Mutations in a minibinder against a bacterial four helix bundle protein

The target is a bacterial four helix bundle protein with this sequence: MAKGEWGSPKDLKARTQELALRVIRLTRALPSSPEGWVLGKQVLRSGTAVGANYRSCQRGKSKADFIAKLAVAEEEADETCYWLELIIGAELLPRERVEPILREAMEITAILTAAGKTAKENREK

The starting minibinder has this sequence: MSEEEEEDEKFKKEAEKLQKKLKELIKYFEENPDKFSEEEAEKLIRKIINLENRLEFIMGFLAMD

Here is the predicted structure of the unmutated complex.
Amino acid sequence: MAKGEWGSPKDLKARTQELALRVIRLTRALPSSPEGWVLGKQVLRSGTAVGANYRSCQRGKSKADFIAKLAVAEEEADETCYWLELIIGAELLPRERVEPILREAMEITAILTAAGKTAKENREK
Amino acid sequence: MSEEEEEDEKFKKEAEKLQKKLKELIKYFEENPDKFSEEEAEKLIRKIINLENRLEFIMGFLAMD
């Protein structure tokens, strides 16, 4: 409720969905080459899976299930970062086109990692 | 205290830390409007949003039974 009063910050559900859409758009621009096809498929899968798993996390029926689903979402977000870094490093697209998407994926990963770290410390001990 | 109660307590403490940090950052930003370039303001706003997202997640976890 009150969260919209300060400029309507996007919630994580919306951010992960927007990330997926930006990844889809990015894959349309990759070169028609073996590396473009492979990296495009990989980043498309992982980049769209972040939001899907995050939504599954929020609909879990137990705290243990919630934490397990969170771990999957974090893994997909981190993997998305890796594919985007490869796209930049292999110069398949201009850095300035990919870097904003990578930055958002890194921020989402950090949020999910922080939450998972707290949960893992409790469960592993 | 059960394992679930220990997890809840740690998440409650994390939520309290985040709430305090958010209050301090927002107050600092609001009290110092001329201290930030446009880029610095954007970065601080993004930091605040990211912390709010973390807090929302924790509150969702704590709301589960």
């Amino acid at each position: 409720m009150a969260k919209g009063e300060w400029g309507s910050p996007k919630d994580l559900k919306a951010r992960t969905q927007e990330l997926a859409l930006r990844v889809i758009r990015l894959t349309r621009a990759l070169p028609s080459s073996p590396e473009g096809w492979v990296l495009g498929k990989q980043v498309l899968r992982s980049g769209t899976a972040v939001g899907a798993n995050y939504r599954s996390c929020q609909r879990g029926k137990s705290k243990a299930d919630f934490i397990a689903k969170l771990a999957v979402a974090e893994e997909e977000a981190d993997e998305t970062c890796y594919w985007l870094e490869l796209i930049i490093g292999a110069e398949l697209l201009p850095r300035e086109r990919v870097e904003p998407i990578l930055r958002e994926a890194m921020e989402i990963t950090a949020i999910l990692t922080a939450a998972g770290k707290t949960a893992k410390e409790n469960r592993e001990k | 205290m059960s394992e679930e109660e220990e997890e809840d307590e740690k998440f409650k403490k994390e939520a309290e830390k985040l709430q305090k940090k958010l209050k301090e950052l927002i107050k600092y930003f609001e009290e110092n409007p001329d201290k930030f370039s446009e880029e610095e303001a954007e970065k601080l706003i993004r930091k605040i949003i990211n912390l709010e997202n973390r807090l929302e997640f924790i509150m969702g976890f704590l709301a589960m039974d």

Every structure and binding effect described here is predicted by computation rather than measured.

The first round brings E7R in the binder's first helix and R54E in its second, and the pair outperforms the starting design in silico. The start has no reliable placement on the target, so there are no old contacts to compare. Now Arg7 lies against target Ile67 and Glu54 against target Ala114. Both partners are nonpolar, which suggests that the aliphatic stems of these charged side chains supply packing, though neither mutation can be credited separately. This variant becomes the parent sequence.

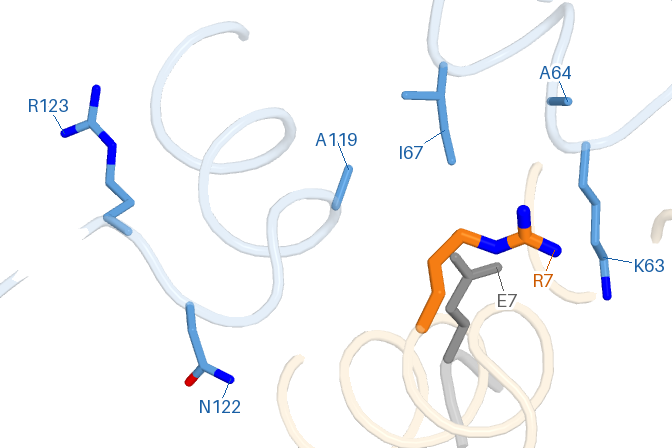
E7R is shown with the old side chain in gray, the new one in orange, and target residues including Lys63, Ile67 and Ala119 in blue. Throughout, dashed lines are the polar contacts of just the one model drawn; the description keeps to bonds found in a majority of the models.

Round two combines E56D in the second helix with M64D in the binder's C-terminal loop, and it underperforms the parent sequence by a wide margin. Glu56 only grazes target Asp11, whereas Met64 rests on target Ser62, Lys63 and Phe66, with a backbone hydrogen bond to Lys63. The variant cannot be placed with confidence and is dropped. A carboxylate beside that aromatic ring is a plausible culprit, but E56D may contribute.

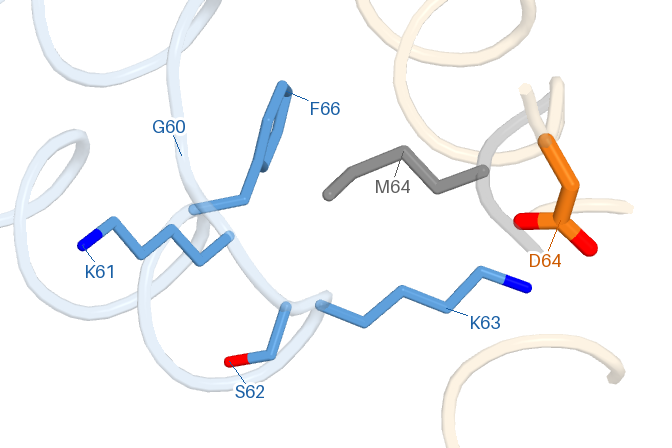
M64D is overlaid on the parent's pose beside target Ser62, Lys63 and Phe66.

M64H, tried alone in round three, also underperforms badly and is discarded. Replacing the methionine that covers target Ser62, Lys63 and Phe66 is enough to leave the binder without a dependable pose. This patch seems to prefer an aliphatic chain to a rigid, polar imidazole.

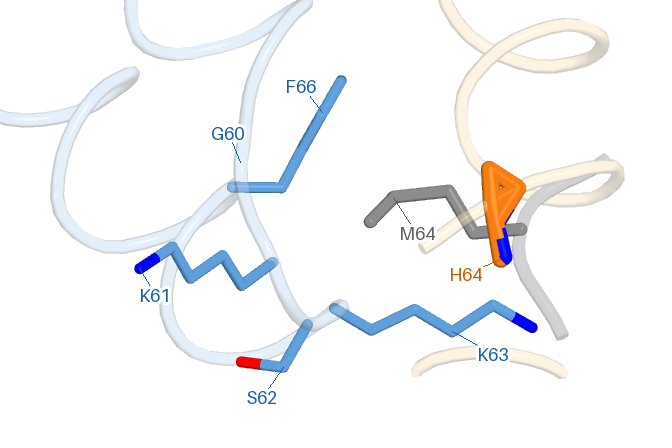
M64H is laid onto the parent's pose near target Gly60, Ser62, Lys63 and Phe66.

Round four makes F61Y, near the end of the second helix, which outperforms the parent sequence in silico and is kept. Tyrosine meets the same target residues as phenylalanine: Lys63, Phe66 and Ile67. The differences appear on the first helix, where Glu4 reaches target Lys63, Phe11 reaches target Ile67, and Arg7 hydrogen-bonds to the backbone of target Ala119, while Lys10 stops packing against target Glu121. The new hydroxyl has no evident partner, so the gain may reflect a subtle reseating of the binder.

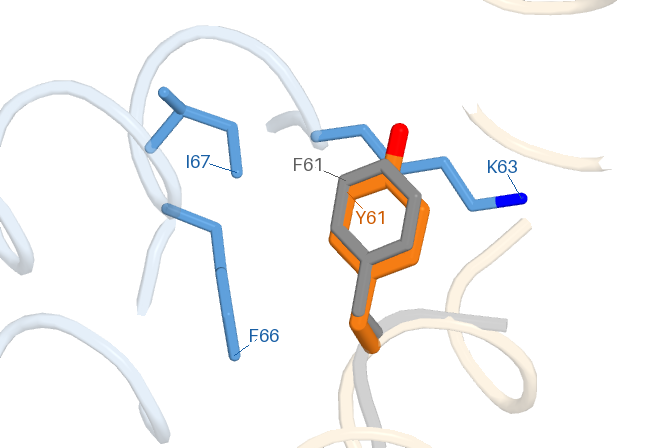
F61Y is shown with target Lys63, Phe66 and Ile67.

With E3R, near the binder's N-terminus, round five comes out about level with the parent sequence. Neither side chain holds a lasting contact with the target, which probably explains why the charge reversal is tolerated. Binder Glu30 and Ile49 lose their packing on target Trp6 and Pro9, respectively, at no apparent cost. Glu3 stays.

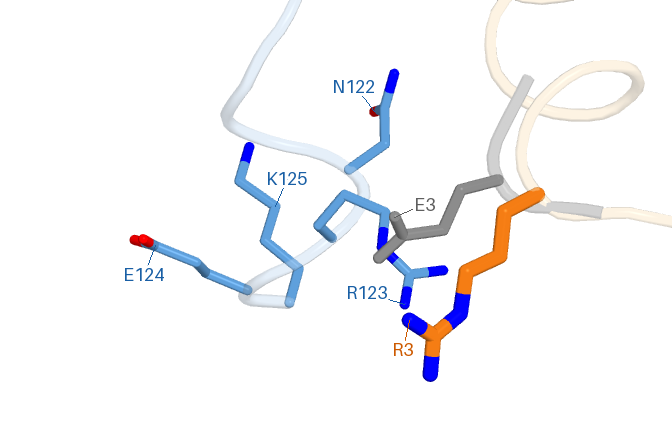
E3R is drawn with target Asn122, Arg123, Glu124 and Lys125.

Round six introduces F11Y, E52R and M64A, and the combination greatly underperforms in silico. In the parent, Phe11 sits among target Ile67, Thr118 and Ala119, Glu52 touches target Pro9, and Met64 covers the patch around target Phe66. The variant has no trustworthy pose and is set aside. Alanine removes most of methionine's packing surface, so the result fits the sensitivity already seen at binder position 64, but the other mutations could also do harm.

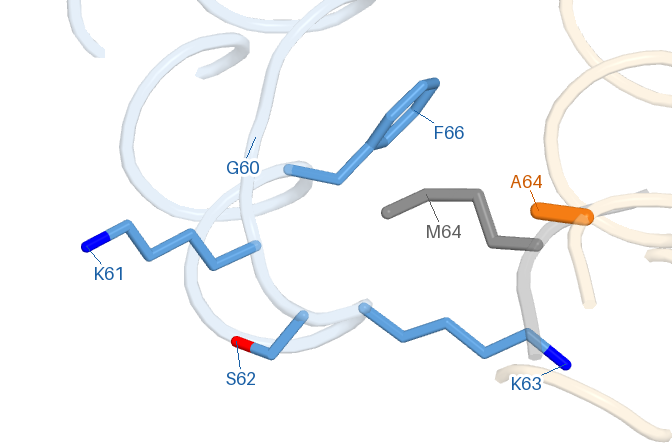
M64A is superimposed on the parent's pose next to target Ser62, Lys63 and Phe66.

In round seven, K10N in the first helix outperforms the parent sequence and is carried forward. Lys10 merely brushes target Thr118, Glu121 and Asn122. Asn10 settles against target Thr118 and Glu121 and hydrogen-bonds to the Thr118 backbone. A short amide probably suits the end of this target helix, where backbone groups are available, better than a long, mobile lysine. Binder Phe11 also gains target Ala115, although Arg7 loses its bond to target Ala119 and Glu30 its contact with target Trp6.

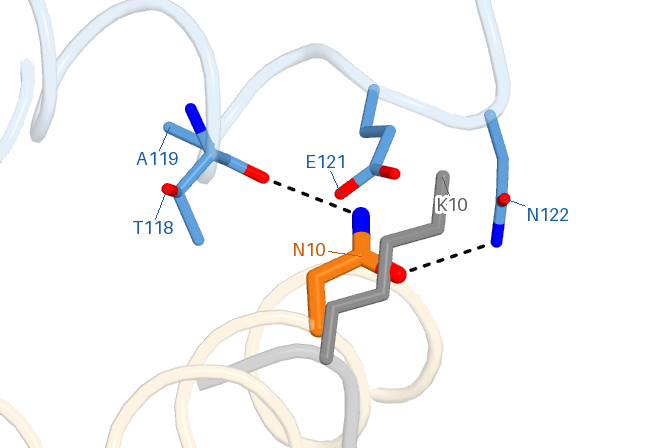
K10N appears alongside target Thr118, Ala119, Glu121 and Asn122.

Round eight pairs K13E in the first helix with F57I in the second, and it outperforms the parent sequence in silico by a large margin. Binder position 13 has no stable target contact before or after. Phe57 lies against target Tyr54, Cys57, Phe66, Leu70 and Ala115, and Ile57 keeps that set except that it trades Cys57 for Leu12. Elsewhere, Asn10 hydrogen-bonds to target Arg123, Glu56 bonds to the backbone of target Leu12, and Asn53 meets target Ile111, while Phe11 leaves target Ala115. The smaller, branched side chain may let the helix sit more snugly in this hydrophobic pocket, though its effect is not isolated. Both mutations are kept.

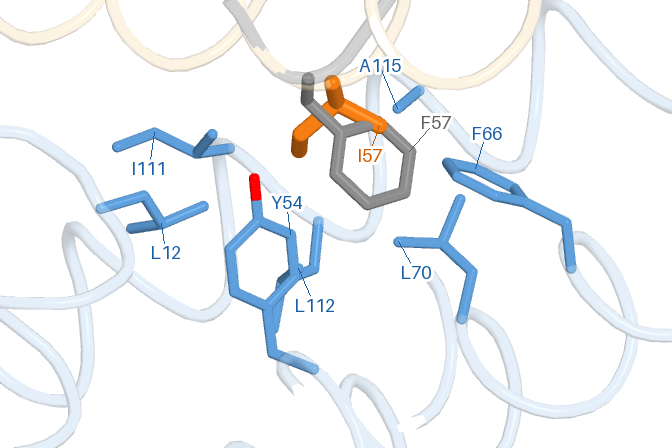
F57I is shown among target Leu12, Tyr54, Phe66, Leu70 and Ala115.

N50P, E54L and I57M, all in the second helix, make up round nine and together underperform severely. Pro50 still touches target Ile111 but lacks the hydrogen bonds that Asn50 makes to target Arg15 and Glu107, and proline tends to distort a helix. Leu54 adds target Ala115 to its contact with Ala114, and Met57 leaves target Phe66 and Leu70 for Ile111 and Leu112. The whole binder shifts, bringing Tyr61 to target Ala119 and breaking first-helix contacts with target Lys63, Ile67 and Arg123. The blame cannot be apportioned, and none is retained.

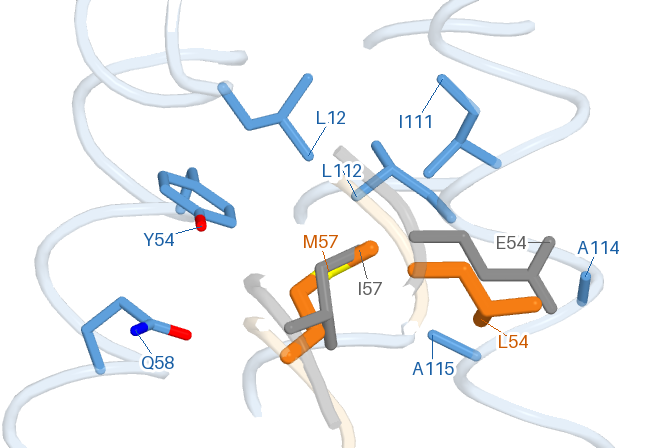
I57M and E54L are drawn with target Leu12, Tyr54, Ile111, Leu112, Ala114 and Ala115.

Round ten tries I57P with Y61F, a variant that underperforms heavily in silico and is dropped. Of the pocket that isoleucine fills, Pro57 reaches only target Tyr54. Phe61 keeps the tyrosine's partners and adds target Ala119 and Asn122, but the pose moves, and binder Glu4, Glu6 and Arg7 part from target Lys63, Arg123 and Ile67, respectively. Proline probably both underfills the pocket and strains the helix, while Y61F reverses an earlier gain.

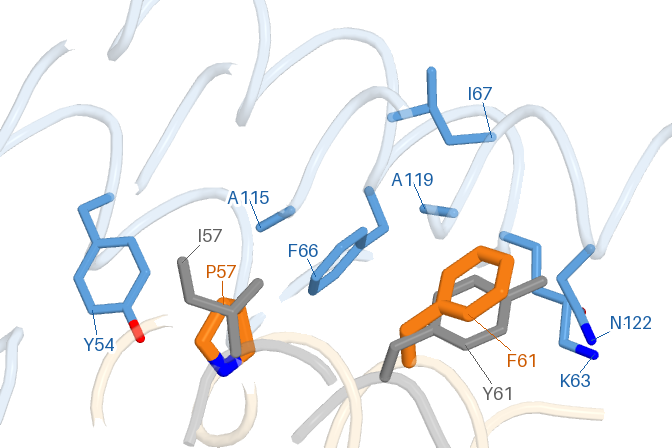
I57P and Y61F are shown with target Tyr54, Lys63, Phe66, Ile67 and Ala119.

I49G, in the second helix, roughly matches the parent sequence in round eleven. Ile49 leans on target Pro9, which glycine hardly reaches. Binder Glu56 also loses its packing on target Leu12 and its hydrogen bond to target Tyr54, but it moves away from the like charge of target Asp11, which may compensate. The mutation is not adopted.

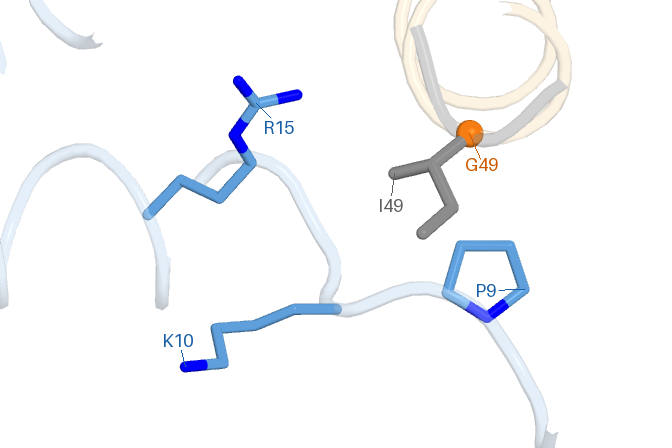
I49G is seen beside target Pro9, Lys10 and Arg15.

Round twelve, N10Q with E56R, underperforms in silico. In the parent, Asn10 hydrogen-bonds to target Arg123 and to the backbone of target Thr118 and Glu121. Glutamine, just one methylene longer, only skims that region. Arg56 removes the repulsion with target Asp11 but scarcely contacts it, and gives up the bonds that Glu56 makes to target Tyr54 and the Leu12 backbone. Binder Asn53 gains contacts at target Asp11 and Leu12, while some packing on target Trp6, Pro9 and Arg123 goes. Lost hydrogen bonds at either mutated site could explain the result, and the parent sequence stands.

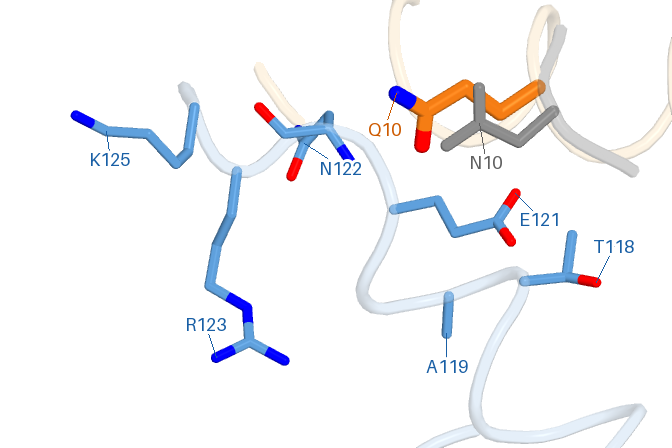
N10Q is shown near target Thr118, Glu121, Asn122 and Arg123.

Round thirteen brings E14R, G60N and M64I, which together outperform the parent sequence. Arg14, in the first helix, rests on target Thr118 as the glutamate does. Near the end of the second helix, Asn60 packs against target Phe66, which glycine barely approaches. Ile64 retains target Ser62, Lys63 and Phe66 and lets go of target Gly60, in keeping with an aliphatic preference there. Binder Phe11 regains target Ala115, while Glu56 loses its packing on target Leu12 and its bond to target Tyr54. Fuller coverage of target Phe66 is a reasonable explanation, but no mutation is tested alone. All three are carried forward.

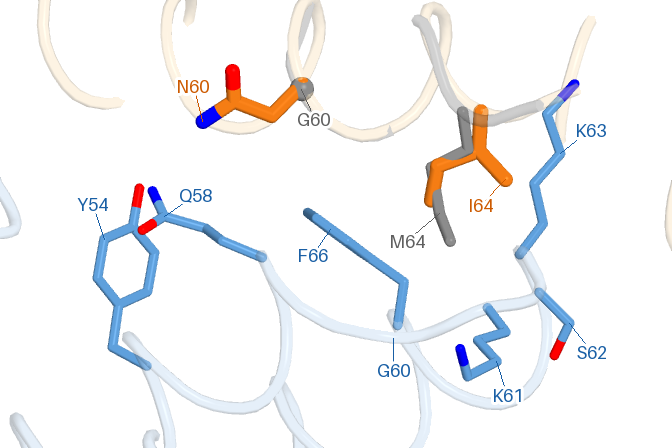
M64I and G60N are drawn with target Tyr54, Gln58, Ser62, Lys63 and Phe66.

For E6N, E42T and I57L, round fourteen returns a near tie in silico. Binder Asn6 packs against and hydrogen-bonds to target Arg123, much as Glu6 does, and position 42 makes no persistent contact either way. Leu57 holds target Tyr54, Phe66, Leu70 and Ala115 but not Leu12, and binder Asn53, Glu56 and Asn60 shed contacts with target Ile111, Leu12 and Phe66, respectively. The pocket appears to accept either branched isomer. The parent sequence is unchanged.

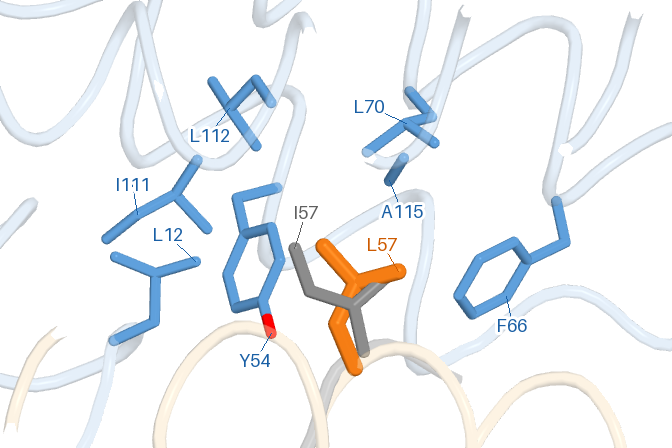
I57L is shown among target Leu12, Tyr54, Phe66, Leu70 and Ala115.

Round fifteen joins F11R to E56D and underperforms the parent sequence by a long way. Arg11 hydrogen-bonds to the backbone of target Thr118 and Ala119 but abandons the phenyl ring's contacts with target Ile67 and Ala115. Binder Glu4 and Asp8 also stop packing on target Lys63, and Arg7 on target Ile67. The shorter Asp56 loses the bond to the target Leu12 backbone and only grazes target Tyr54. New polar bonds seem a poor substitute for the ring's hydrophobic packing, although E56D, present in round two as well, may share responsibility. Neither is kept.

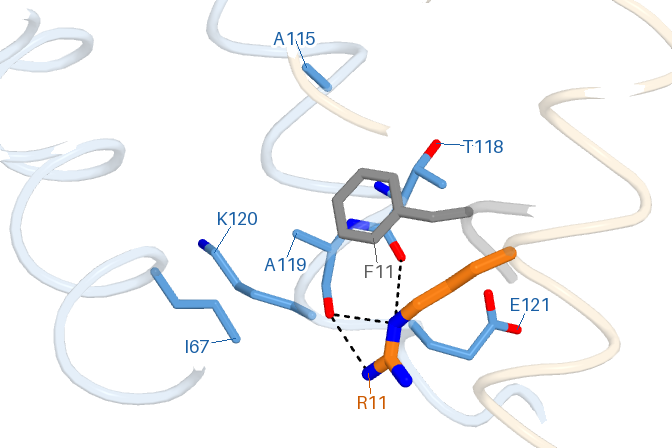
F11R appears with target Ile67, Ala115, Thr118 and Ala119.

E13W, in round sixteen, performs about as well as the parent sequence and is not taken up. In this parent, Glu13 forms a salt bridge with target Arg123, whereas tryptophan finds no steady partner. The bridge is presumably exposed to solvent and adds little to predicted binding.

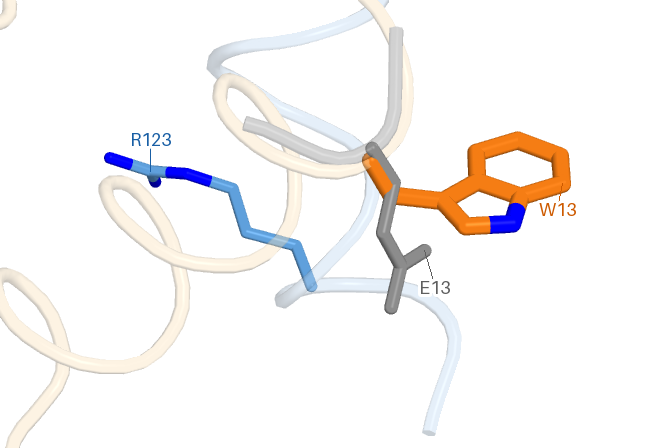
E13W is shown with target Arg123.

Round seventeen applies I49G to the current parent sequence, and the two are on a par in silico. Here Ile49 only brushes target Pro9 and Arg15, and glycine keeps a faint touch on Pro9, so there seems to be little packing to lose. Isoleucine remains.

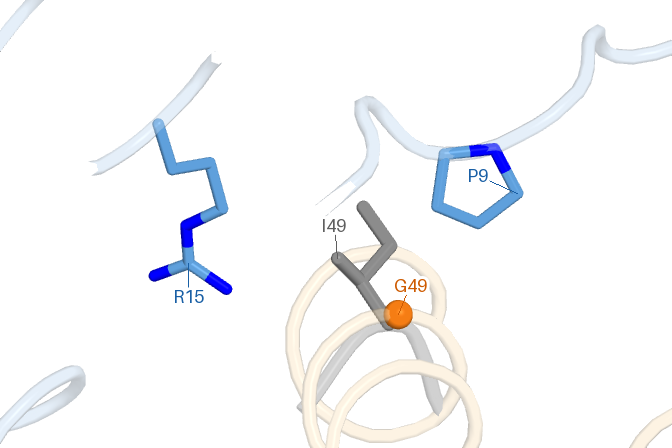
I49G is drawn next to target Pro9 and Arg15.

In round eighteen, F29Y and N60Q together neither outperform nor underperform appreciably. On the first helix, Tyr29 loses the contact that Phe29 has with target Trp6, and binder Ile26 comes off that ring too. The longer Gln60 keeps target Phe66, reaches target Gln58 and hydrogen-bonds to target Tyr54. The gain and loss may cancel, or both may be small. Neither mutation is retained.

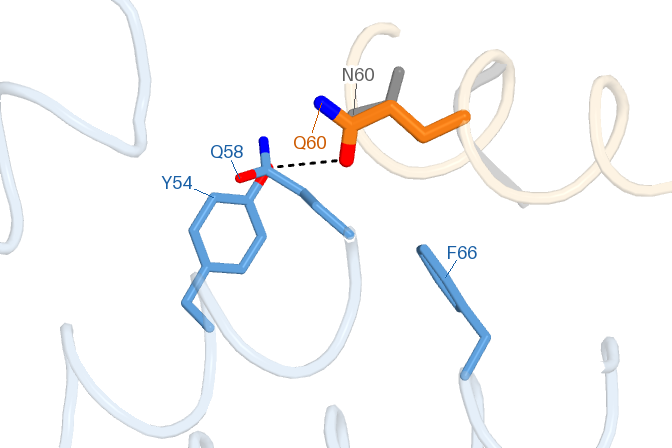
N60Q is shown beside target Tyr54, Gln58 and Phe66.

The best design is the one from round thirteen, which far outperforms the start in silico. It carries E7R, K10N, K13E, E14R, R54E, F57I, G60N, F61Y and M64I: MSEEEERDENFKERAEKLQKKLKELIKYFEENPDKFSEEEAEKLIRKIINLENELEIIMNYLAID

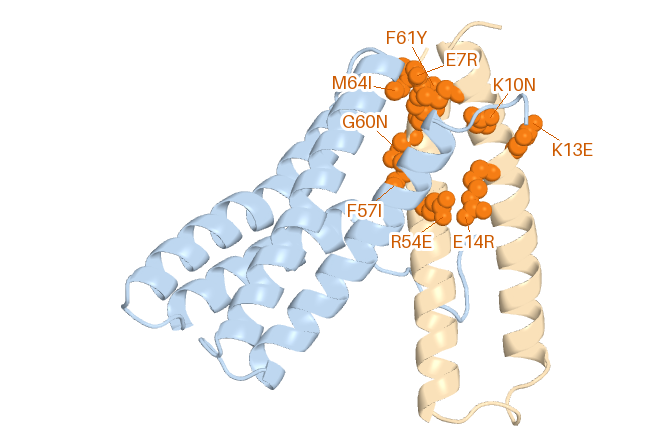
The whole final complex is shown with the target in pale blue, the binder in pale orange, and the side chains that differ from the start as orange spheres.

The predictions favor a binder that covers the hydrophobic surface around target Phe66, Ile67, Leu70 and Ala115 with well-fitted side chains. On the binder, that means isoleucine or leucine at position 57, tyrosine over phenylalanine at 61, methionine or isoleucine at 64, and phenylalanine at 11, spanning target Ile67 and the helix that bears target Ala115 and Ala119. Single mutations support the preferences at 61 and 64, while those at 11 and 57 are inferred from combinations.

Around this core, the predictions favor polar side chains of suitable reach. Binder Asn10 is the clearest case, bonding to the backbone of target Thr118 and Glu121. The final model also has binder Asn50 bonding to target Arg15 and Glu107, Asn53 to target Arg15, and Glu56 to the target Leu12 backbone, with untested salt bridges from binder Asp8 to target Lys63 and from binder Arg46 to target Glu104 and Glu107. Binder positions 3, 13 and 49 tolerate the single mutations tried there. The predictions argue against histidine at 64 and, from mixed variants only, against aspartate or alanine there, proline within the second helix, arginine or tyrosine at 11, glutamine at 10, and aspartate or arginine at 56.